# An antibody against a PqqD family protein

A glutamate on a helix sits at the heart of this site on a Lachnospiraceae PqqD family protein, ringed by side chains from both chains of an antibody Fv. All structures and binding outcomes here are computer predictions, not measurements.

Target: MGRKKEKKENYLDYVFMKNPAYAWKEKEDGLVCLIIEWKGFYHWLAQKVFHRPKQSEIAMDALGSFVWKQLDGKRDMHEVAELVKQEFGEKADPVYERLIKFVEIMRDNKFVLLKEERKDA

Starting antibody: VH: QVQLVESGGGVVQPGRSLRLSCAASGFTFRNYKMHWVRQAPGKGLEWVAIIYRDPDQKYYADSVKGRFTISRDNSKNTLHLQMNSLRAEDTAIYYCARHGYSSDPSDLSLFLDVWGQGTTVTVSS VL: QSVLTQPPSVSEAPRQRVTISCSGSSSDFEKLFLNWYQQFPGKAPKLLIYYNNKRPSGVSDRFSGSKSGTSASLAISGLQSEDEAYYYCAAYLILAHSMVFGGGTKLTVL

In silico complex, binder last:
């Protein structure tokens, strides 16, 4: 594990925001694409030698696109999970596990950030 | 064990101010969103305000917007409601309530699971 | 102005079954998860039903909830005089960051 393991019940209290370093777009079908600029020597090499594009797009499915749009730095994961269940019904089940897995992948890739909250104690 | 106790109610004239407090015990107060809900005599429940774990995230019913301020002191486990420019229609029992969550991953429910006993505010000339 | 509509009162004889309705606007209501609160006179409300039909620990199985389309119901079977109270349906409106209550229903046990 690259990060300290966090309790699952505490995870639903977390608030995430989209990382502003990555552009994204919503396609006409409502699905989200992240726009990734590849930089550095290996990307330069891939671009010059292997004719790889300067940018890559990461497409999200319907669930991931919906979750992405809800990550606003204000909603907690309880609210996001309930919005997902309201939108997809039983198709989202098991909603907690799928939501946590999606957000952990996005967090590991720095596509979303855990918003720091001020705590009195 | 889990308990909310309101205080600070009283009788005041229209246009005056009151500050309500809610003392929380038996749970980790800073981890919960908190609400104020009121009930006028002989009437139903009316939601008043919510404050998130981030104290800067606050939302109000239209009937109190601009006059009431919800706040929290996580070091003292207290919730507050500052009520300014009070009107006769603000006369009610005021409850604080905890924003609860189901612990079952298959049940996505957001509800008020713990309520205080209420404190009475009467706005009368 | 509640988005949730309840009858102001219902009554039924002891040991019978009663239902209390709750209704709202068609599209928004269908997606909401409803809660029900019981309130005895002079007491604070108490959570009775959550997630449309789930009971918290300590709530009798005589209480049941259901939701279909634009309508929801709280059913109380085996009515007892101790069930005489006000009953409120409610929902948390996530996008509005607010809670909404129905107008409440007074249950009288005859």
């Amino acid at each position: 594990m690259g990060r300290k393991k966090e309790k699952k019940e505490n995870y639903l209290d977390y608030v995430f925001m989209k990382n502003p370093a990555y552009a994204w777009k919503e396609k006409e079908d409502g699905l989200v694409c992240l726009i990734i600029e590849w930089k550095g020597f290996y990307h330069w090499l891939a671009q010059k030698v292997f004719h790889r594009p300067k940018q890559s797009e990461i497409a999200m499915d319907a669930l991931g696109s919906f979750v992405w749009k809800q990550l606003d730095g204000k909603r907690d994961m309880h609210e996001v999970a309930e919005l997902v269940k309201q939108e997809f019904g039983e198709k989202a089940d098991p909603v907690y596990e799928r939501l946590i897995k999606f957000v952990e992948i996005m967090r590991d890739n720095k596509f979303v950030l855990l918003k720091e909250e001020r705590k009195d104690a | 064990q889990v308990q909310l106790v309101e205080s600070g109610g009283g009788v005041v004239q229209p246009g005056r101010s009151l500050r309500l407090s809610c003392a929380a015990s038996g749970f980790t107060f800073r981890n919960y969103k908190m609400h104020w809900v009121r009930q006028a005599p002989g009437k139903g429940l009316e939601w008043v305000a919510i404050i998130y774990r981030d104290p800067d995230q606050k939302y109000y019913a239209d009937s109190v917007k601009g006059r009431f301020t919800i706040s929290r002191d996580n070091s003292k486990n207290t919730l507050h409601l500052q009520m300014n420019s009070l009107r006769a229609e603000d006369t009610a029992i005021y409850y604080c309530a905890r924003h609860g969550y189901s612990s079952d991953p298959s049940d996505l429910s957001l509800f008020l699971d713990v309520w205080g006993q209420g404190t009475t505010v009467t706005v009368s000339s | 102005q509640s988005v949730l509509t309840q009858p102001p009162s219902v009554s039924e004889a002891p040991r019978q079954r009663v239902t209390i309705s709750c209704s709202g606007s068609s599209s928004d209501f269908e997606k909401l998860f409803l809660n029900w609160y019981q309130q005895f006179p002079g007491k604070a409300p108490k959570l009775l039903i959550y997630y449309n039909n789930k009971r918290p620990s300590g709530v009798s199985d005589r209480f049941s909830g259901s939701k279909s389309g634009t309508s929801a119901s709280l059913a109380i079977s085996g009515l007892q005089s101790e069930d005489e109270a006000y009953y409120y349906c409610a929902a948390y409106l996530i996008l509005a960051h607010s809670m909404v209550f129905g107008g409440g229903t007074k249950l009288t046990v005859l």

That glutamate is Glu79. Antibody residues carry VH or VL and are numbered sequentially along each chain; unprefixed residues are the target's. Each variant is built on and compared with the reference, the best design so far.

## Around Glu79

VH Tyr59 grazes Lys74, VL Tyr92 hydrogen-bonds to Glu79, and VL Ile94 rests on Glu79, Glu82 and Leu83. True or false: VH p.Tyr59Trp / VL p.Tyr92Glu / VL p.Ile94Val is predicted to favor binding.

Result: False; it strongly disfavors it. No reliable pose emerges. A new carboxylate beside Glu79 may be repelled, though any of the mutations could contribute.

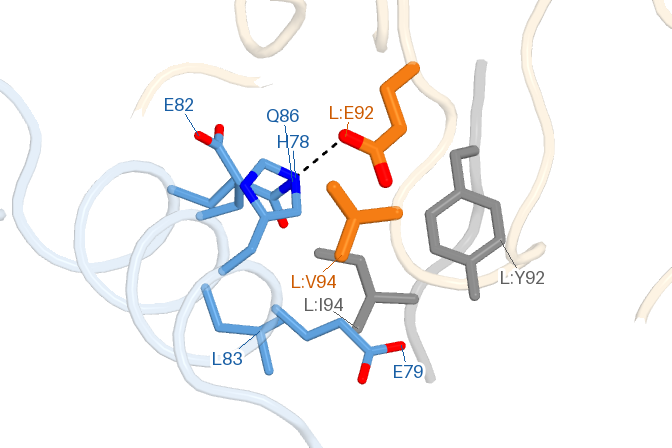
VL p.Ile94Val and p.Tyr92Glu near Glu79, Glu82 and Leu83, with old side chains gray, new ones orange and target residues blue. Here and below, any dashes link polar atoms that lie close in one sampled model; the discussion ignores those that don't recur across predictions.

VH Asp56 has no stable contact, VH Gln57 hydrogen-bonds to the Lys74 backbone, and VH Tyr101 lies against His78. Would swapping in VH p.Asp56Tyr / p.Gln57Asn / p.Tyr101His be a predicted upgrade?

Result: Yes, and this becomes the reference. VH Asn57 and VH His101 keep the old contacts, while VH Tyr56 reaches Arg118. That added surface may help, but the three effects cannot be separated.

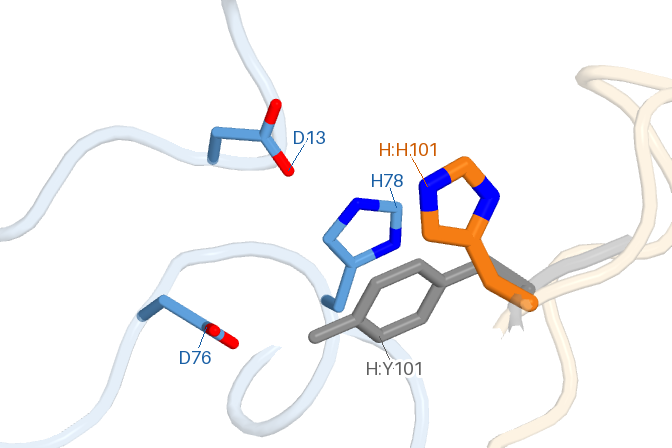
VH p.Tyr101His with Asp13, Asp76 and His78.

VH Leu110 touches His78, Glu79 and Glu82. What does VH p.Leu110Arg do to the modelled strength of the complex?

Result: Nothing notable, so the reference stays. The arginine finds no lasting partner, despite the nearby acids. VH Lys33 regains a salt bridge to Glu79, perhaps offsetting the lost packing.

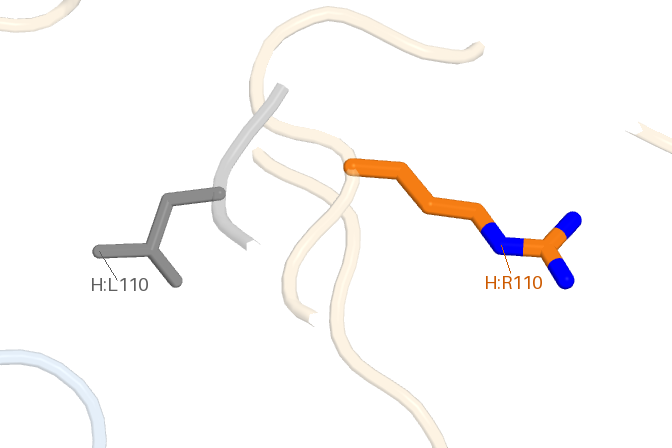
VH p.Leu110Arg, with the old binder laid onto the new pose and no target residue close enough to draw.

## The rim and the patch by Tyr96

VH Pro55 brushes Arg118 and Asp120, VH Ser109 brushes Glu82, and VL Tyr51 brushes Lys85. Is VH p.Pro55Leu / VH p.Ser109His / VL p.Tyr51Pro predicted to gain affinity?

Result: No, it loses a great deal, and the model cannot place the antibody reliably. Such light contacts explain little; removing one proline and adding another may distort the loops.

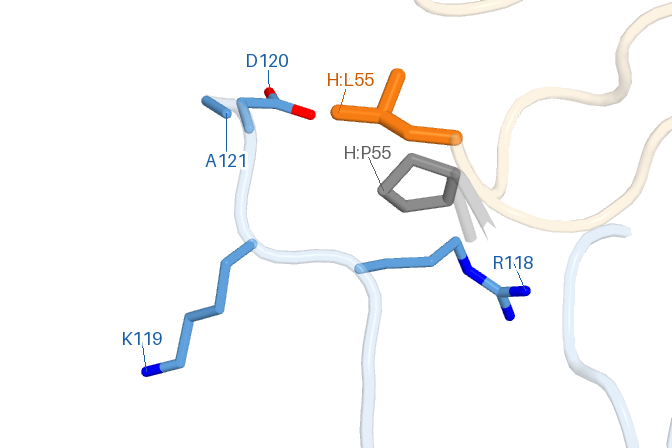
VH p.Pro55Leu beside Arg118, Lys119 and Asp120.

VH Leu108 leans on Tyr96. True or false: VH p.Leu108Ile should favor binding in the model.

Result: True, and it is carried forward. The isoleucine touches Ala81, Glu82, Lys85, Val95 and Tyr96. Both residues are hydrophobic and equal in size, so branching closer to the backbone probably fits this patch better.

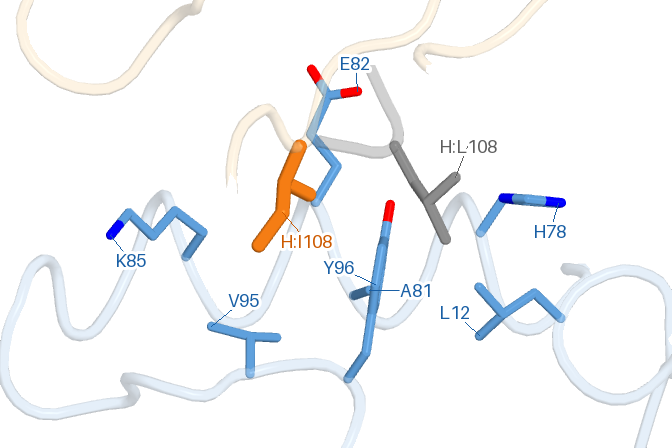
VH p.Leu108Ile among Ala81, Glu82, Lys85, Val95 and Tyr96.

## Charged edges and Leu83

VH Arg53 forms salt bridges with Asp13 and Glu117, VH Leu110 touches His78, Glu79 and Glu82, and VL Lys31 pairs with Glu87. Suppose we introduce VH p.Arg53Lys / VH p.Leu110Ile / VL p.Lys31His. Is that a computed upgrade?

Result: No, a steep downgrade, with no dependable pose. Lysine may span two acids less well than arginine, and histidine is mostly uncharged, so weakened salt bridges are a plausible cause.

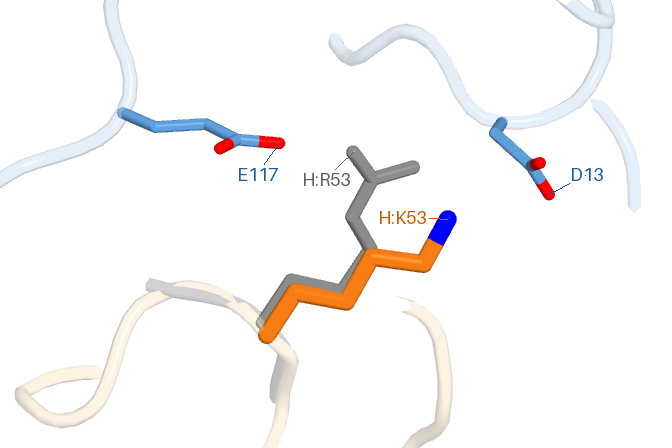
VH p.Arg53Lys with Asp13 and Glu117.

VH Gly100 and VH Asp107 make no persistent contact, and VL Leu95 sits on Leu83. How does VH p.Gly100Asn / VH p.Asp107His / VL p.Leu95Tyr change predicted binding?

Result: It strengthens it, giving a new reference. VL Tyr95 still covers Leu83, and VL Tyr51 settles against Lys85. Neither new VH residue holds the target, so the contacts leave the gain largely unexplained.

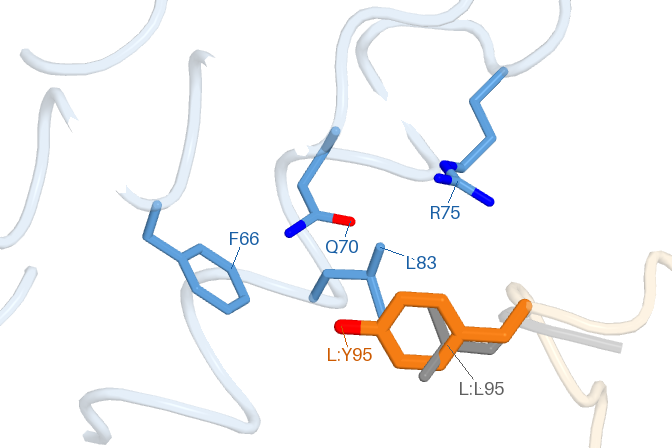
VL p.Leu95Tyr near Phe66, Gln70, Arg75 and Leu83.

## The Lys74 loop and the neighboring helix

VH Tyr52 hydrogen-bonds to Glu79, while VH His99 and VL Glu30 have no steady partners. Is VH p.Tyr52Arg / VH p.His99Phe / VL p.Glu30Gly expected to raise affinity?

Result: Yes, and all three mutations are kept. VH Arg52 forms a salt bridge with Glu79 and hydrogen-bonds to the Lys74 backbone, while VL Ile94 and VL His97 add contacts with Arg75. The arginine's double grip is a likely contributor, though it is not tested alone.

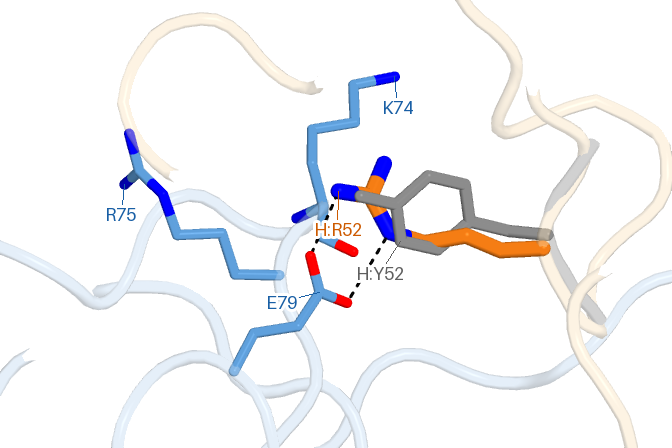
VH p.Tyr52Arg with Lys74, Arg75 and Glu79.

VL Tyr51 lies along Lys85. True or false: VL p.Tyr51Phe improves modelled binding.

Result: False; binding is essentially unaffected, and the tyrosine stays. Phenylalanine makes the same contact, suggesting that the hydroxyl is dispensable.

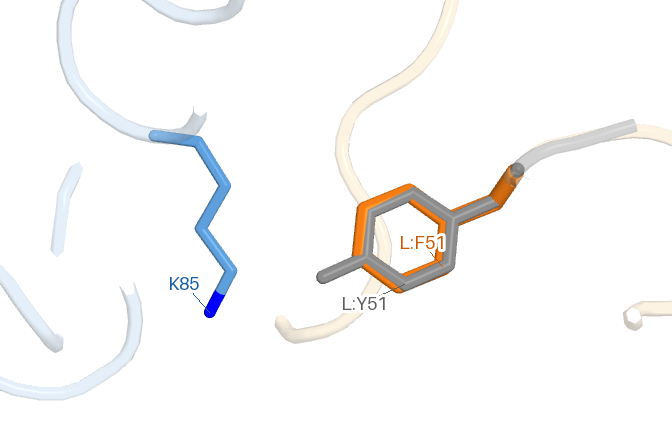
VL p.Tyr51Phe beside Lys85.

VH Tyr56 touches Arg118, the VH Ser106 backbone hydrogen-bonds to Lys85, and VL Tyr95 covers Leu83. Would VH p.Tyr56Ile / VH p.Ser106Gly / VL p.Tyr95Thr be a predicted step up?

Result: No, a step down. VL Thr95 keeps Leu83 and adds a backbone hydrogen bond to Arg75, but VH Ile56 leaves Arg118, VH Gly106 only skims Lys85, and VH Asp54 loses its Arg118 salt bridge. Together these losses may outweigh the new bond.

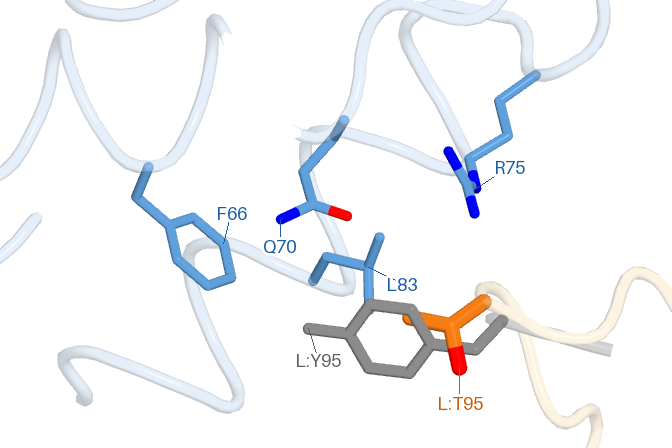
VL p.Tyr95Thr near Phe66, Gln70, Arg75 and Leu83.

VH Pro105 rests on Tyr96, VH Ser109 grazes Glu82, and VL Ile94 spans Arg75, Glu79, Glu82 and Leu83. What does VH p.Pro105Val / VH p.Ser109His / VL p.Ile94Ser do to the computed strength of the complex?

Result: It weakens it sharply. VH Val105 retains Tyr96 and VH His109 makes only glancing contact. VL Ser94 hydrogen-bonds to Glu82 and keeps Leu83, but loses Arg75 and Glu79. Thinner packing may be responsible, as may a shifted CDR-H3, which also drops contacts with His78 and Lys85 while forming new backbone bonds to His78.

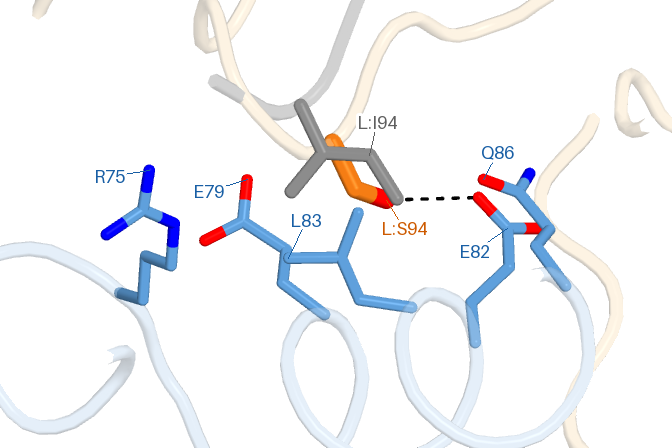
VL p.Ile94Ser among Arg75, Glu79, Glu82 and Leu83.

VH Asn57 nestles against Lys74 and hydrogen-bonds to its backbone. Is VH p.Asn57Arg a gain-of-affinity mutation in the model?

Result: No, affinity falls markedly. The arginine touches Val15 instead, VH Arg52 also releases Lys74, and VH Lys33 loses its Glu79 salt bridge. A long cation probably fits poorly beside Lys74 and VH Arg52, whereas the neutral amides glutamine and asparagine both hold the backbone.

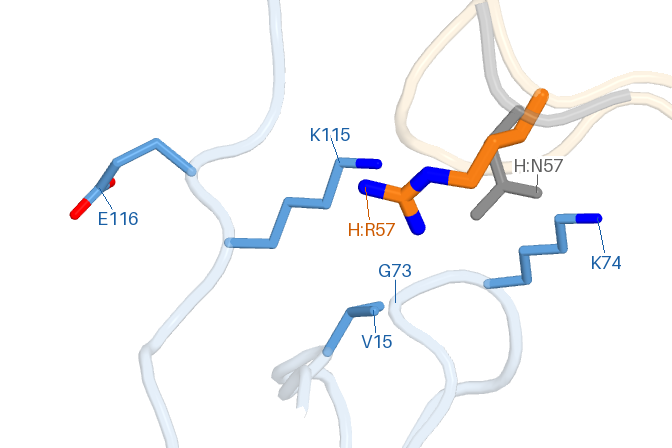
VH p.Asn57Arg near Val15, Lys74 and Lys115.

## The antibody's aromatic contacts

VH Tyr56 lies on Arg118, VL Leu32 brushes Gln86, and VL Tyr92 hydrogen-bonds to Glu79. True or false: VH p.Tyr56Ser / VL p.Leu32Val / VL p.Tyr92Leu is expected to favor binding.

Result: False; it is about even, and the reference stands. Both tyrosine contacts disappear, while VL Val32 still brushes Gln86. VH Asn31 picks up Arg118 and VH Arg53 trades Glu117 for Asp76, which may compensate. Neither tyrosine appears indispensable.

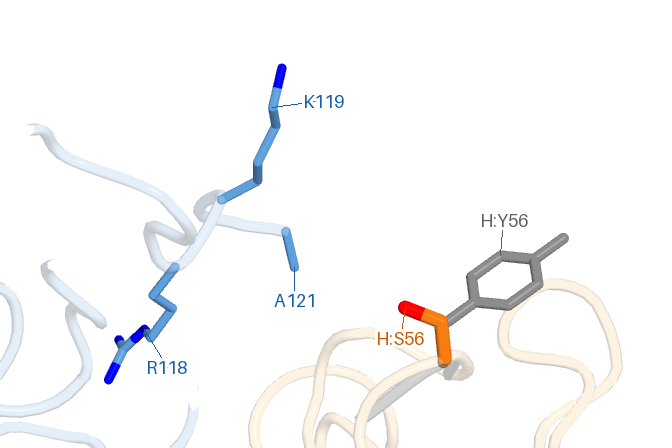
VH p.Tyr56Ser near Arg118, Lys119 and Ala121.

VH Ile108 fills the patch by Val95 and Tyr96, VL Phe33 lies across Glu82, Lys85 and Gln86, and VL Tyr92 bonds to Glu79. Suppose we try VH p.Ile108Asn / VL p.Phe33Trp / VL p.Tyr92Lys. Does the model see an upgrade?

Result: No, a large downgrade, without a trustworthy pose. A polar amide probably suits the hydrophobic patch poorly, though the bulkier ring or new charge could also hurt.

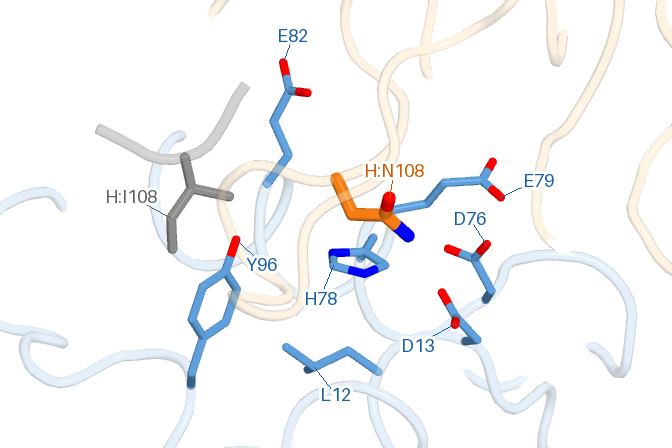
VH p.Ile108Asn near His78, Glu82 and Tyr96, with the variant laid onto the earlier design's pose.

## What the target wants

The best design is the reference that introduced VH Arg52, predicted to bind far better than the start: VH: QVQLVESGGGVVQPGRSLRLSCAASGFTFRNYKMHWVRQAPGKGLEWVAIIRRDPYNKYYADSVKGRFTISRDNSKNTLHLQMNSLRAEDTAIYYCARFNHSSDPSHISLFLDVWGQGTTVTVSS VL: QSVLTQPPSVSEAPRQRVTISCSGSSSDFGKLFLNWYQQFPGKAPKLLIYYNNKRPSGVSDRFSGSKSGTSASLAISGLQSEDEAYYYCAAYLIYAHSMVFGGGTKLTVL

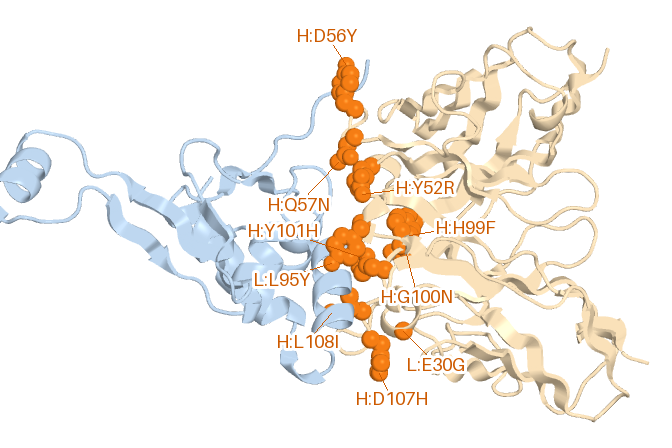
The final complex, with the target pale blue, the binder pale orange and side chains that differ from the start as orange spheres.

The predictions favor cations facing the target's acids: VH Lys33 at Asp76 and Glu79, VH Arg52 at Glu79, VH Arg53 at Asp13 and Glu117, and VL Lys31 at Glu87. They also favor packing along the helices, most clearly VH Ile108 by Val95 and Tyr96, supported by VL Phe33, VL Ile94 and VL Tyr95. At VH 57, a neutral amide suits the Lys74 backbone. VH 56, VH 110 and VL 51 each tolerate some change.

Arginine at VH 57 is the clearest thing to avoid. On evidence from combined mutations only, the predictions also discourage a charge at VL 92, a smaller residue at VL 94, a polar one at VH 108, histidine at VH 109, and adding or removing loop prolines.